A lone tryptophan sits in a loop of the target site, with an N-terminal strand and a C-terminal helix nearby. The target is a Verrucomicrobiota carbonic anhydrase or acetyltransferase of the isoleucine patch superfamily.

Target: MGDVILGENSSVWYQCVLRGDINSIRIGSNSNLQDGTIVHVADRFGTVVGDWVTVGHRALLHACTVEDEVLIGMGAIVMDGAVIGRRSIVGAGAVVTGGTIVPPGSLVLGAPGRVTRVLSESEQEDLRNWALRYVATVREYLKRDLK

Starting 77-residue minibinder: SDDDAAASTVRVVFRLDEDGKPEVVALEVTKGTPLMVSVTRNADGSWTVVIWFRSDDDGDVKWVLIVVHPDDDDDAN

Structure prediction before any mutation:
């Protein structure tokens, strides 16, 4: 239960928890939150997920900002006040600690998460395609529901 | 993103009724027009809520899909 804003063609999947009771949750267009992902807010910060973002299974986004065309790996944790810059990857299981500002185009690995390299242009372009694939999957799911 | 290609957004507030079924109690579509809300029970007891709307930007029908579990909204673990 809560106040959630979602952009067009976004999806929130099985066993996700979105709790926006004391601050806001915004999910951009063409973004997906995969099974088991938890999105929560804090007094100081809402949680913002941009456009064309893929959030992998069982991620935890707590009072953070995930900019456009980011991939959050399965089981990753992004904490209060952190900002994940556009076209970045947070690796599976990584823990981005509070207040960390990740520059655009970064690969973040580990716990605590550190930028380990800059993604190639090709790697950055592929991030949008991950989200697009999920949009196509939902579109197919909705067609089958009519039968 | 506040003006990202005039993309439409949906603000939604859910309430669970006595049977645990999600009821949309507030719905606002920005830069679009609401068309329909469907609420369908899934085999595992969860519910799929689909909100369809027409985008002001391109006139196409768009959607948001949210799977809701009756106990998760009241019992965040």
């Amino acid at each position: 239960m809560g106040d959630v804003i979602l952009g067009e063609n976004s999806s929130v999947w099985y066993q996700c928890v979105l709790r926006g009771d004391i601050n806001s949750i915004r999910i951009g267009s063409n973004s997906n939150l995969q099974d088991g992902t938890i999105v929560h807010v804090a007094d100081r910060f809402g949680t913002v997920v941009g456009d064309w973002v893929t959030v992998g299974h069982r991620a935890l986004l707590h009072a953070c900002t995930v900019e456009d065309e980011v991939l959050i790996g399965m089981g990753a944790i992004v904490m209060d006040g952190a900002v994940i810059g556009r076209r970045s990857i947070v690796g599976a299981g990584a823990v981005v600690t509070g207040g960390t500002i990740v520059p655009p185009g970064s690969l973040v690995l580990g716990a605590p998460g550190r930028v380990t390299r800059v993604l190639s242009e090709s790697e950055q372009e592929d991030l949008r395609n991950w989200a697009l694939r999920y949009v196509a999957t939902v579109r197919e799911y909705l067609k089958r529901d009519l039968k | 993103s506040d003006d990202d290609a005039a993309a439409s957004t949906v603000r939604v507030v859910f309430r669970l009724d006595e049977d645990g079924k999600p009821e949309v109690v507030a719905l606002e579509v920005t830069k679009g027009t609401p068309l329909m809300v469907s609420v369908t029970r899934n085999a595992d007891g969860s519910w799929t809520v689909v909100i369809w709307f027409r985008s002001d930007d391109d006139g196409d029908v768009k959607w948001v899909l949210i799977v809701v579990h009756p106990d998760d909204d009241d019992d965040a673990n």

All structures and outcomes here are computed, with nothing measured at the bench.

The binder's first and fifth strands pair with the target's backbone, while its Val50, Trp52 and Trp63 meet the helix. Each candidate modifies the baseline, the best design so far. Residues belong to the binder unless marked as the target's.

## Candidate 1

Do R15D, H69Y and D72A improve on the baseline's affinity?

Prediction: No, poorer affinity. In the baseline, His69 hydrogen-bonds to target Gln15, Arg15 grazes target Met1, and Asp72 has no steady partner. The candidate cannot be placed reliably, leaving the cause open.

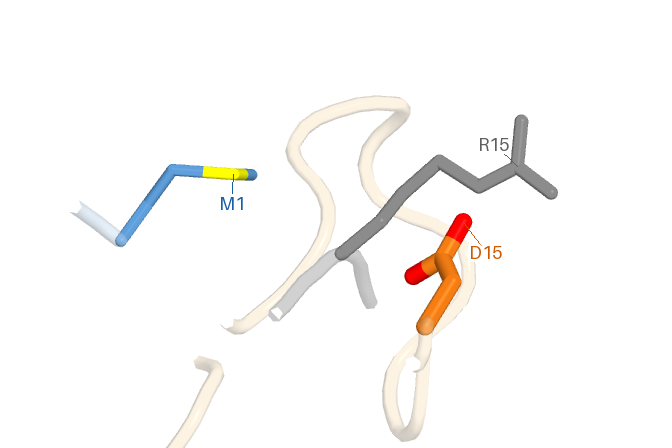
R15D overlaid on the earlier pose near target Met1, with the old side chain gray, the new orange and the target blue. Throughout, dashed lines are the polar contacts of just the one model drawn; the text counts only contacts that most of the models share.

## Candidate 2

Do V50W, I66A and V67L cost any binding?

Prediction: Yes, binding is weaker. Val50 touches target Leu142, Ile66 target Leu6 and Val12, and Val67 target Trp13 and Tyr14. No dependable pose emerges, perhaps because reshaping these hydrophobic contacts creates both crowding and gaps.

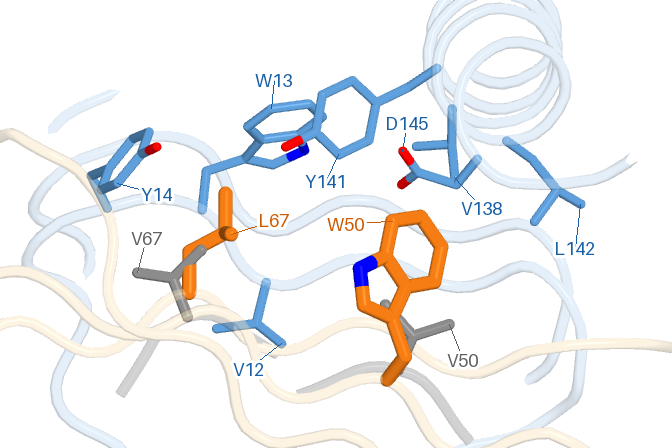
V67L and V50W beside target Trp13, Tyr14 and Leu142.

## Candidate 3

Do F14I, L65Y and V67I strengthen, weaken or preserve binding?

Prediction: They strengthen it. Phe14 only brushes the target, whereas Ile14 rests against target Met1 and hydrogen-bonds to its backbone. Tyr65 keeps its backbone pairing and trades target Tyr141 for Val138 and Leu142 on the same helix. Ile67 retains valine's partners. Fuller hydrophobic packing may explain the gain, and all three changes enter the baseline.

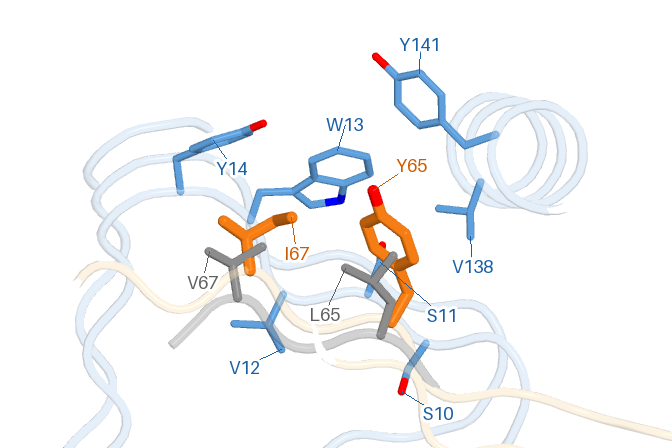
L65Y and V67I beside target Trp13, Tyr14 and Val138.

## Candidate 4

Will the I14K, V50T, I66M variant bind worse?

Prediction: Yes, far worse. The replaced residues touch target Met1, Leu142 and Val12, respectively. Added charge and polarity may suit these nonpolar partners poorly, though no trustworthy pose shows it.

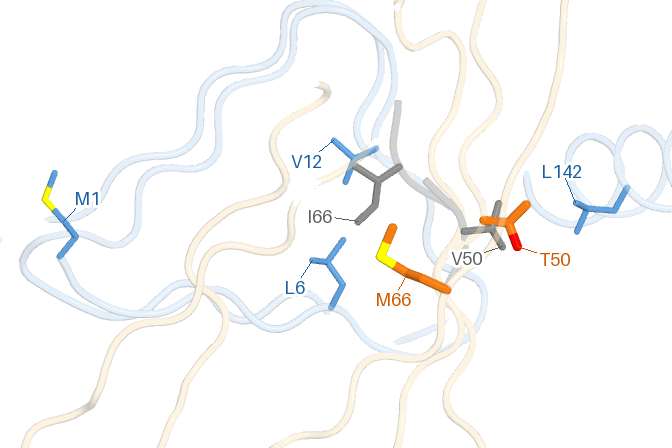
V50T and I66M near target Val12 and Leu142.

## Candidate 5

Are S46N, D57K and A76D deleterious to binding?

Prediction: No, they are advantageous. Asn46 touches target Tyr14 as serine does, positions 57 and 76 make no lasting contact, and Trp63 loses a hydrogen bond to target Asn9. The contacts do not explain the gain. All three changes carry forward.

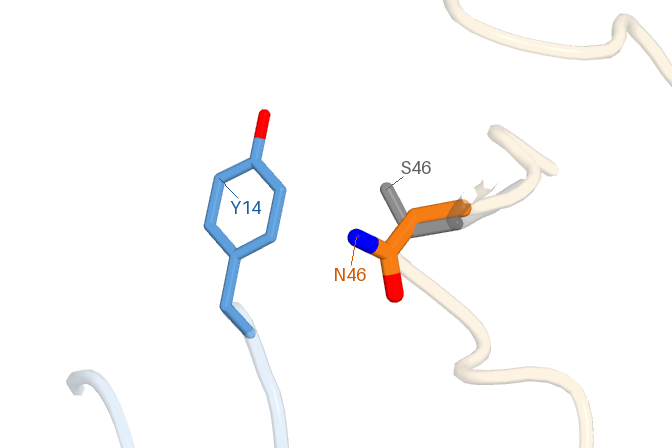
S46N beside target Tyr14.

## Candidate 6

Are R11G, I14L and Y65H bad news for binding?

Prediction: Yes, very bad news. Glycine cannot form Arg11's salt bridge to target Asp3 and may loosen the strand. Ile14's backbone bond and Tyr65's helix contacts are also at stake, but the new arrangement is uncertain.

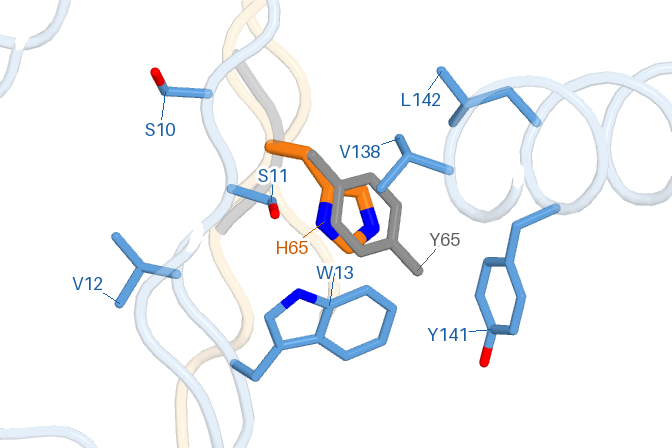
Y65H near target Trp13, Val138 and Leu142.

## Candidate 7

Do R11M, Y65K and I66F give better affinity?

Prediction: No, much poorer affinity. With no reliable pose, the reasons are tentative: methionine forfeits the salt bridge, lysine brings charge to a hydrophobic patch, and phenylalanine may crowd target Met1 and Val12.

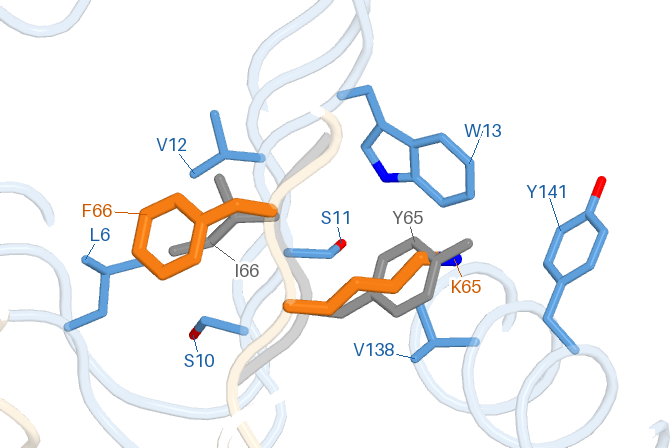
Y65K and I66F near target Val12, Trp13 and Val138.

## Candidate 8

Is there a binding cost to V64Y, I66V and H69L?

Prediction: Yes, a large one. Tyrosine may overfill Val64's place against target Leu6, while the other changes alter side chains facing target Val12 and Gln15. No convincing complex emerges to separate these effects.

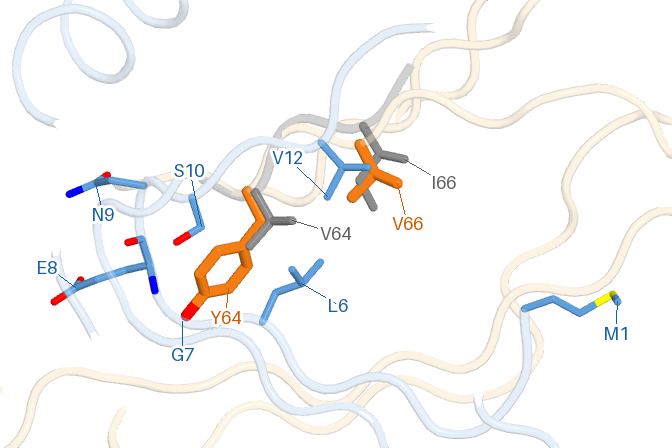
V64Y and I66V near target Leu6 and Val12.

## Candidate 9

What is the best estimate for binding with N46S, F53Y and K62R?

Prediction: It weakens greatly. Asn46 meets target Tyr14, while Phe53 and Lys62 press against target Glu8, the lysine forming a salt bridge. Arginine keeps the charge, so shape may matter, but the candidate's placement is unresolved.

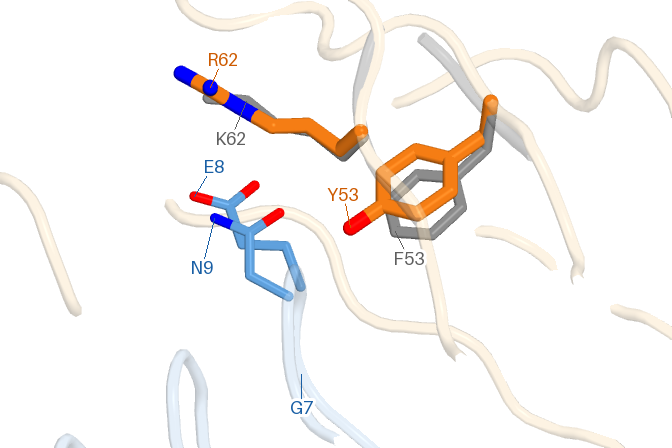
K62R and F53Y around target Glu8.

## Candidate 10

Is the I67A variant going to bind worse?

Prediction: Yes, far worse. Alanine keeps the backbone bond to target Val12 and still touches target Trp13 and Tyr14, while contacts around target Glu8 rearrange. A single methyl group probably buries much less of those aromatic rings than isoleucine does.

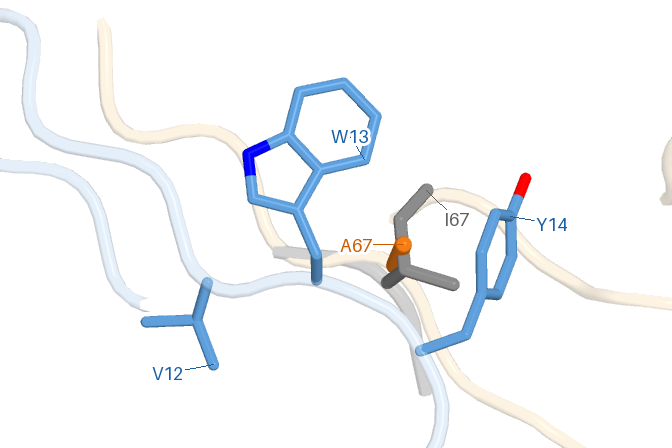
I67A beside target Val12, Trp13 and Tyr14.

## Candidate 11

Do I14F, W63I and I66V harm binding?

Prediction: Yes, severely. Trp63 spans the target's Asn9 loop and helix, and both isoleucines meet target Met1. Shrinking positions 63 and 66 may leave gaps, though there is no firm pose to check.

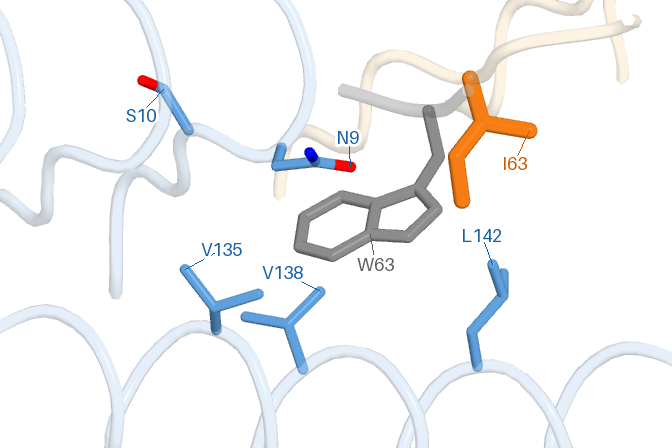
W63I near target Asn9, Val138 and Leu142.

## Candidate 12

Is V10F bad news for binding?

Prediction: Yes, very bad news. Val10 pairs backbone to backbone with target Leu6, and with phenylalanine the binder finds no credible position. The ring plausibly lacks room and disturbs the strand pairing or the binder's fold.

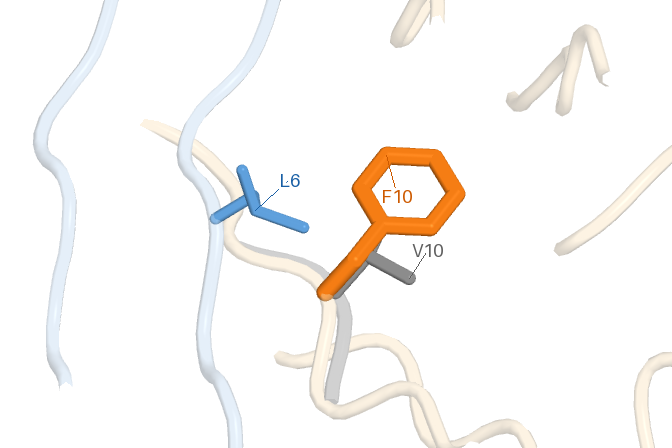
V10F beside target Leu6.

## Candidate 13

Do R11V, F53L and Y65Q raise affinity?

Prediction: No, it falls sharply. The changes remove the charge facing target Asp3 and the rings against target Glu8 and Trp13. Any of these losses could matter, and the new geometry is unclear.

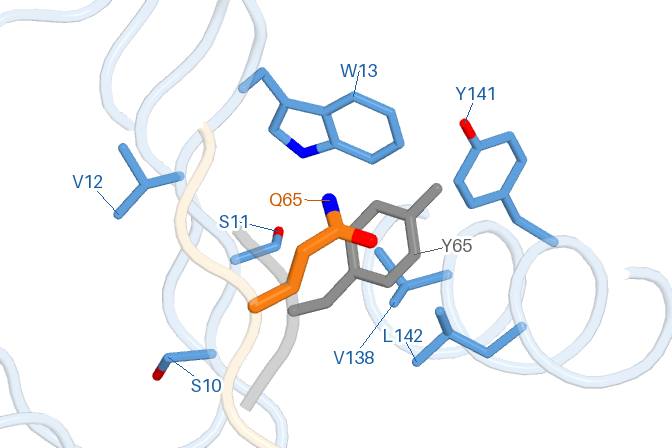
Y65Q near target Trp13, Val138 and Leu142.

## Candidate 14

Do S8P, V13W and D44H cost anything in binding?

Prediction: Yes, a great deal. Trp13 of the binder keeps valine's partners and His44 settles against target Tyr14, but Pro8 loses serine's hydrogen bonds to target Glu8. Proline lacks both a backbone NH and a hydroxyl, making it a plausible contributor.

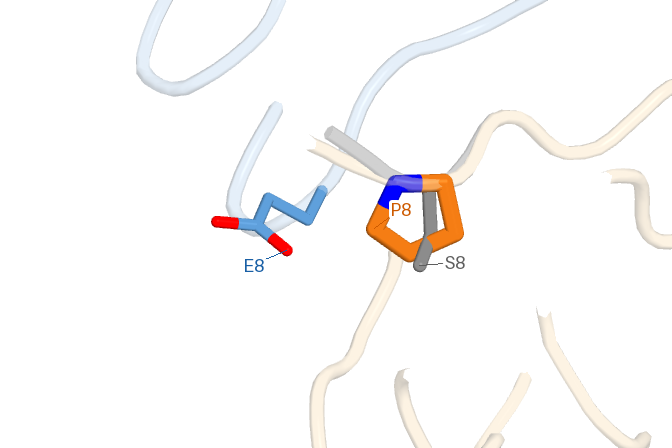
S8P beside target Glu8.

## Candidate 15

Does P34L strengthen, weaken or preserve binding?

Prediction: It strengthens binding. Neither residue steadily touches the target. Elsewhere, Ser8 exchanges a backbone pairing for other contacts with target Glu8, which also gains a hydrogen bond from Ser55. Leucine suits a strand better than proline, so the benefit may come through the fold. P34L joins the baseline.

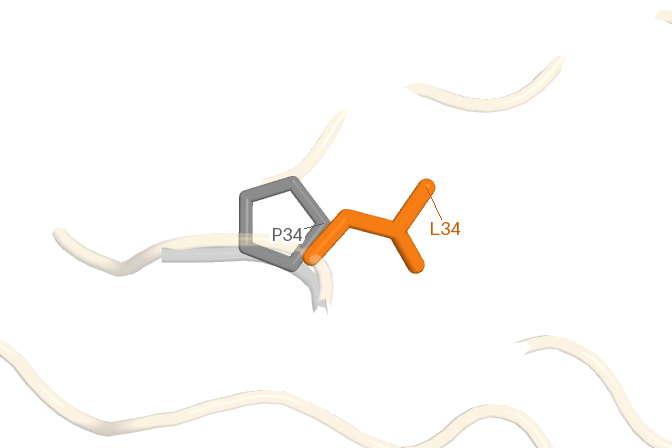
P34L, with no target residue close enough to draw.

## Candidate 16

Will the R11V, D44N, F53W variant bind worse?

Prediction: Yes, far worse. Val11 still touches target Ile5 but loses the salt bridge, Asn44 loses aspartate's hydrogen bond to target Tyr14, and Trp53 stays against target Glu8. Ile14 also releases target Met1. Together, these losses probably loosen the interface.

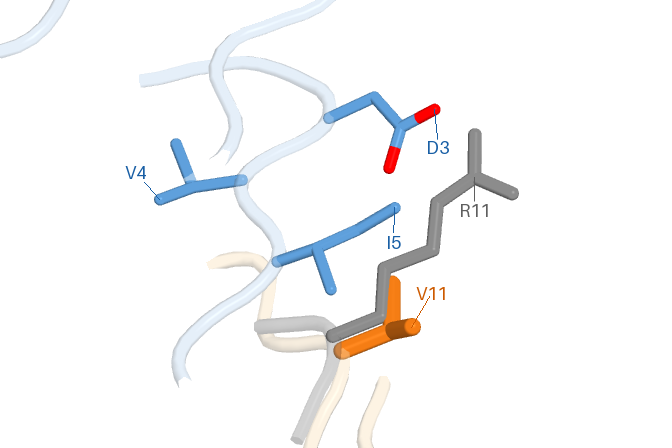
R11V beside target Asp3 and Ile5.

## Candidate 17

Is H69N deleterious to binding?

Prediction: No, it is about neutral. Both polar side chains lie against target Gln15, suggesting that the ring is dispensable. The baseline keeps His69.

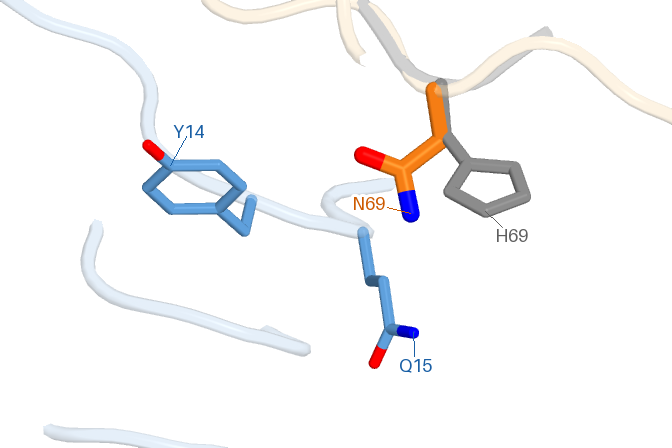
H69N beside target Tyr14 and Gln15.

## Candidate 18

Is Y65L bad news for binding?

Prediction: Yes, it is bad news. Leucine keeps the backbone pairing but touches target Tyr141 instead of target Leu142, and Ser55 loses its hydrogen bond. This isolated reversal supports tyrosine, whose ring may better bridge target Trp13 and the helix.

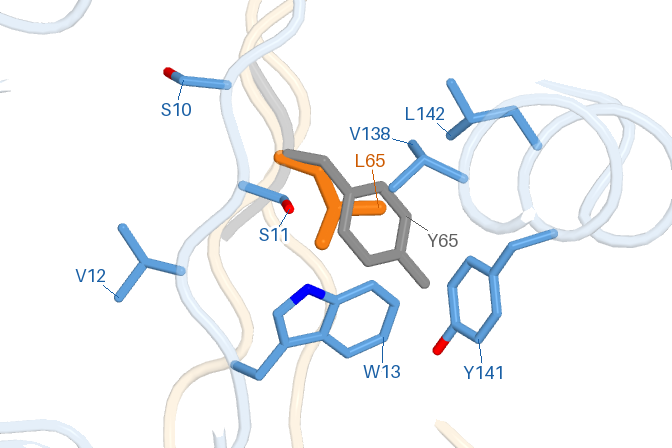
Y65L near target Trp13, Tyr141 and Leu142.

## Candidate 19

Does W63F give better affinity than the baseline has?

Prediction: No, about equal affinity. Phenylalanine gives up one hydrogen bond to target Asn9 and contact with target Ser10 and Val135, yet still covers target Val138, Arg139 and Leu142. The smaller ring apparently suffices. The baseline keeps Trp63.

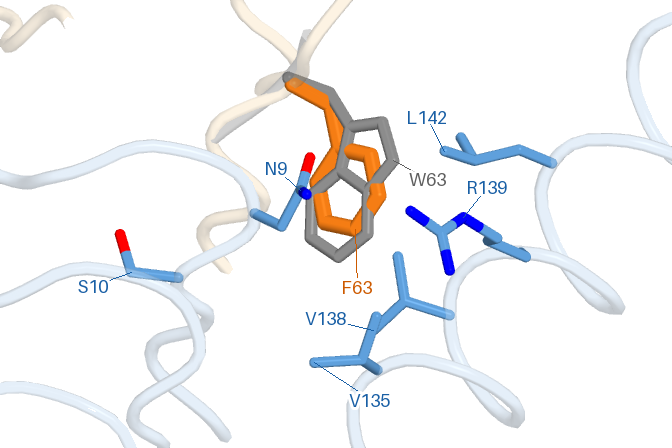
W63F near target Asn9, Val138 and Leu142.

## What the target wants

Candidate 15 is the best overall, carrying F14I, P34L, S46N, D57K, L65Y, V67I and A76D. It is predicted to bind far better than the starting design.

Final sequence: SDDDAAASTVRVVIRLDEDGKPEVVALEVTKGTLLMVSVTRNADGNWTVVIWFRSDKDGDVKWVYIIVHPDDDDDDN

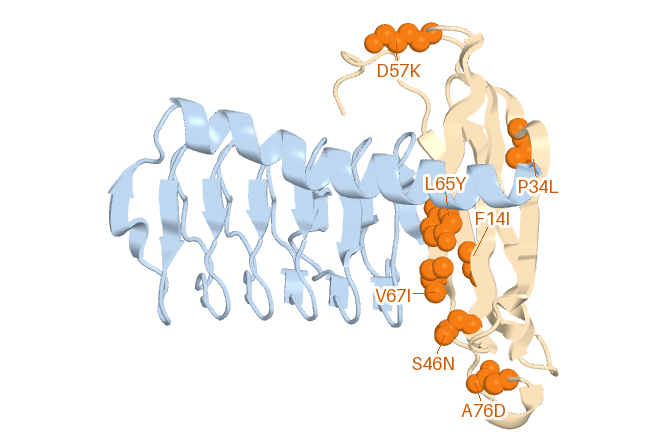
The final complex, with the target pale blue, the binder pale orange and changed side chains as orange spheres.

The predictions favor two binder strands paired with the target's N-terminal backbone, through positions 10, 12 and 14 and positions 63, 65 and 67. They favor an aromatic ring at 63 against the helix, tyrosine at 65 between the helix and target Trp13, and isoleucine over alanine at 67. Away from the interface, leucine beats proline at 34.

Among polar contacts, the favored design keeps Arg11 opposite target Asp3, Asp44 at target Tyr14, and Ser8, Ser55 and Lys62 around target Glu8, although none is tested alone. Position 69 accepts histidine or asparagine.

The clearest things to avoid are phenylalanine at 10 and alanine at 67. Grouped changes also caution, less directly, against proline at 8, losing the charge at 11, and replacing Val50 or Ile66.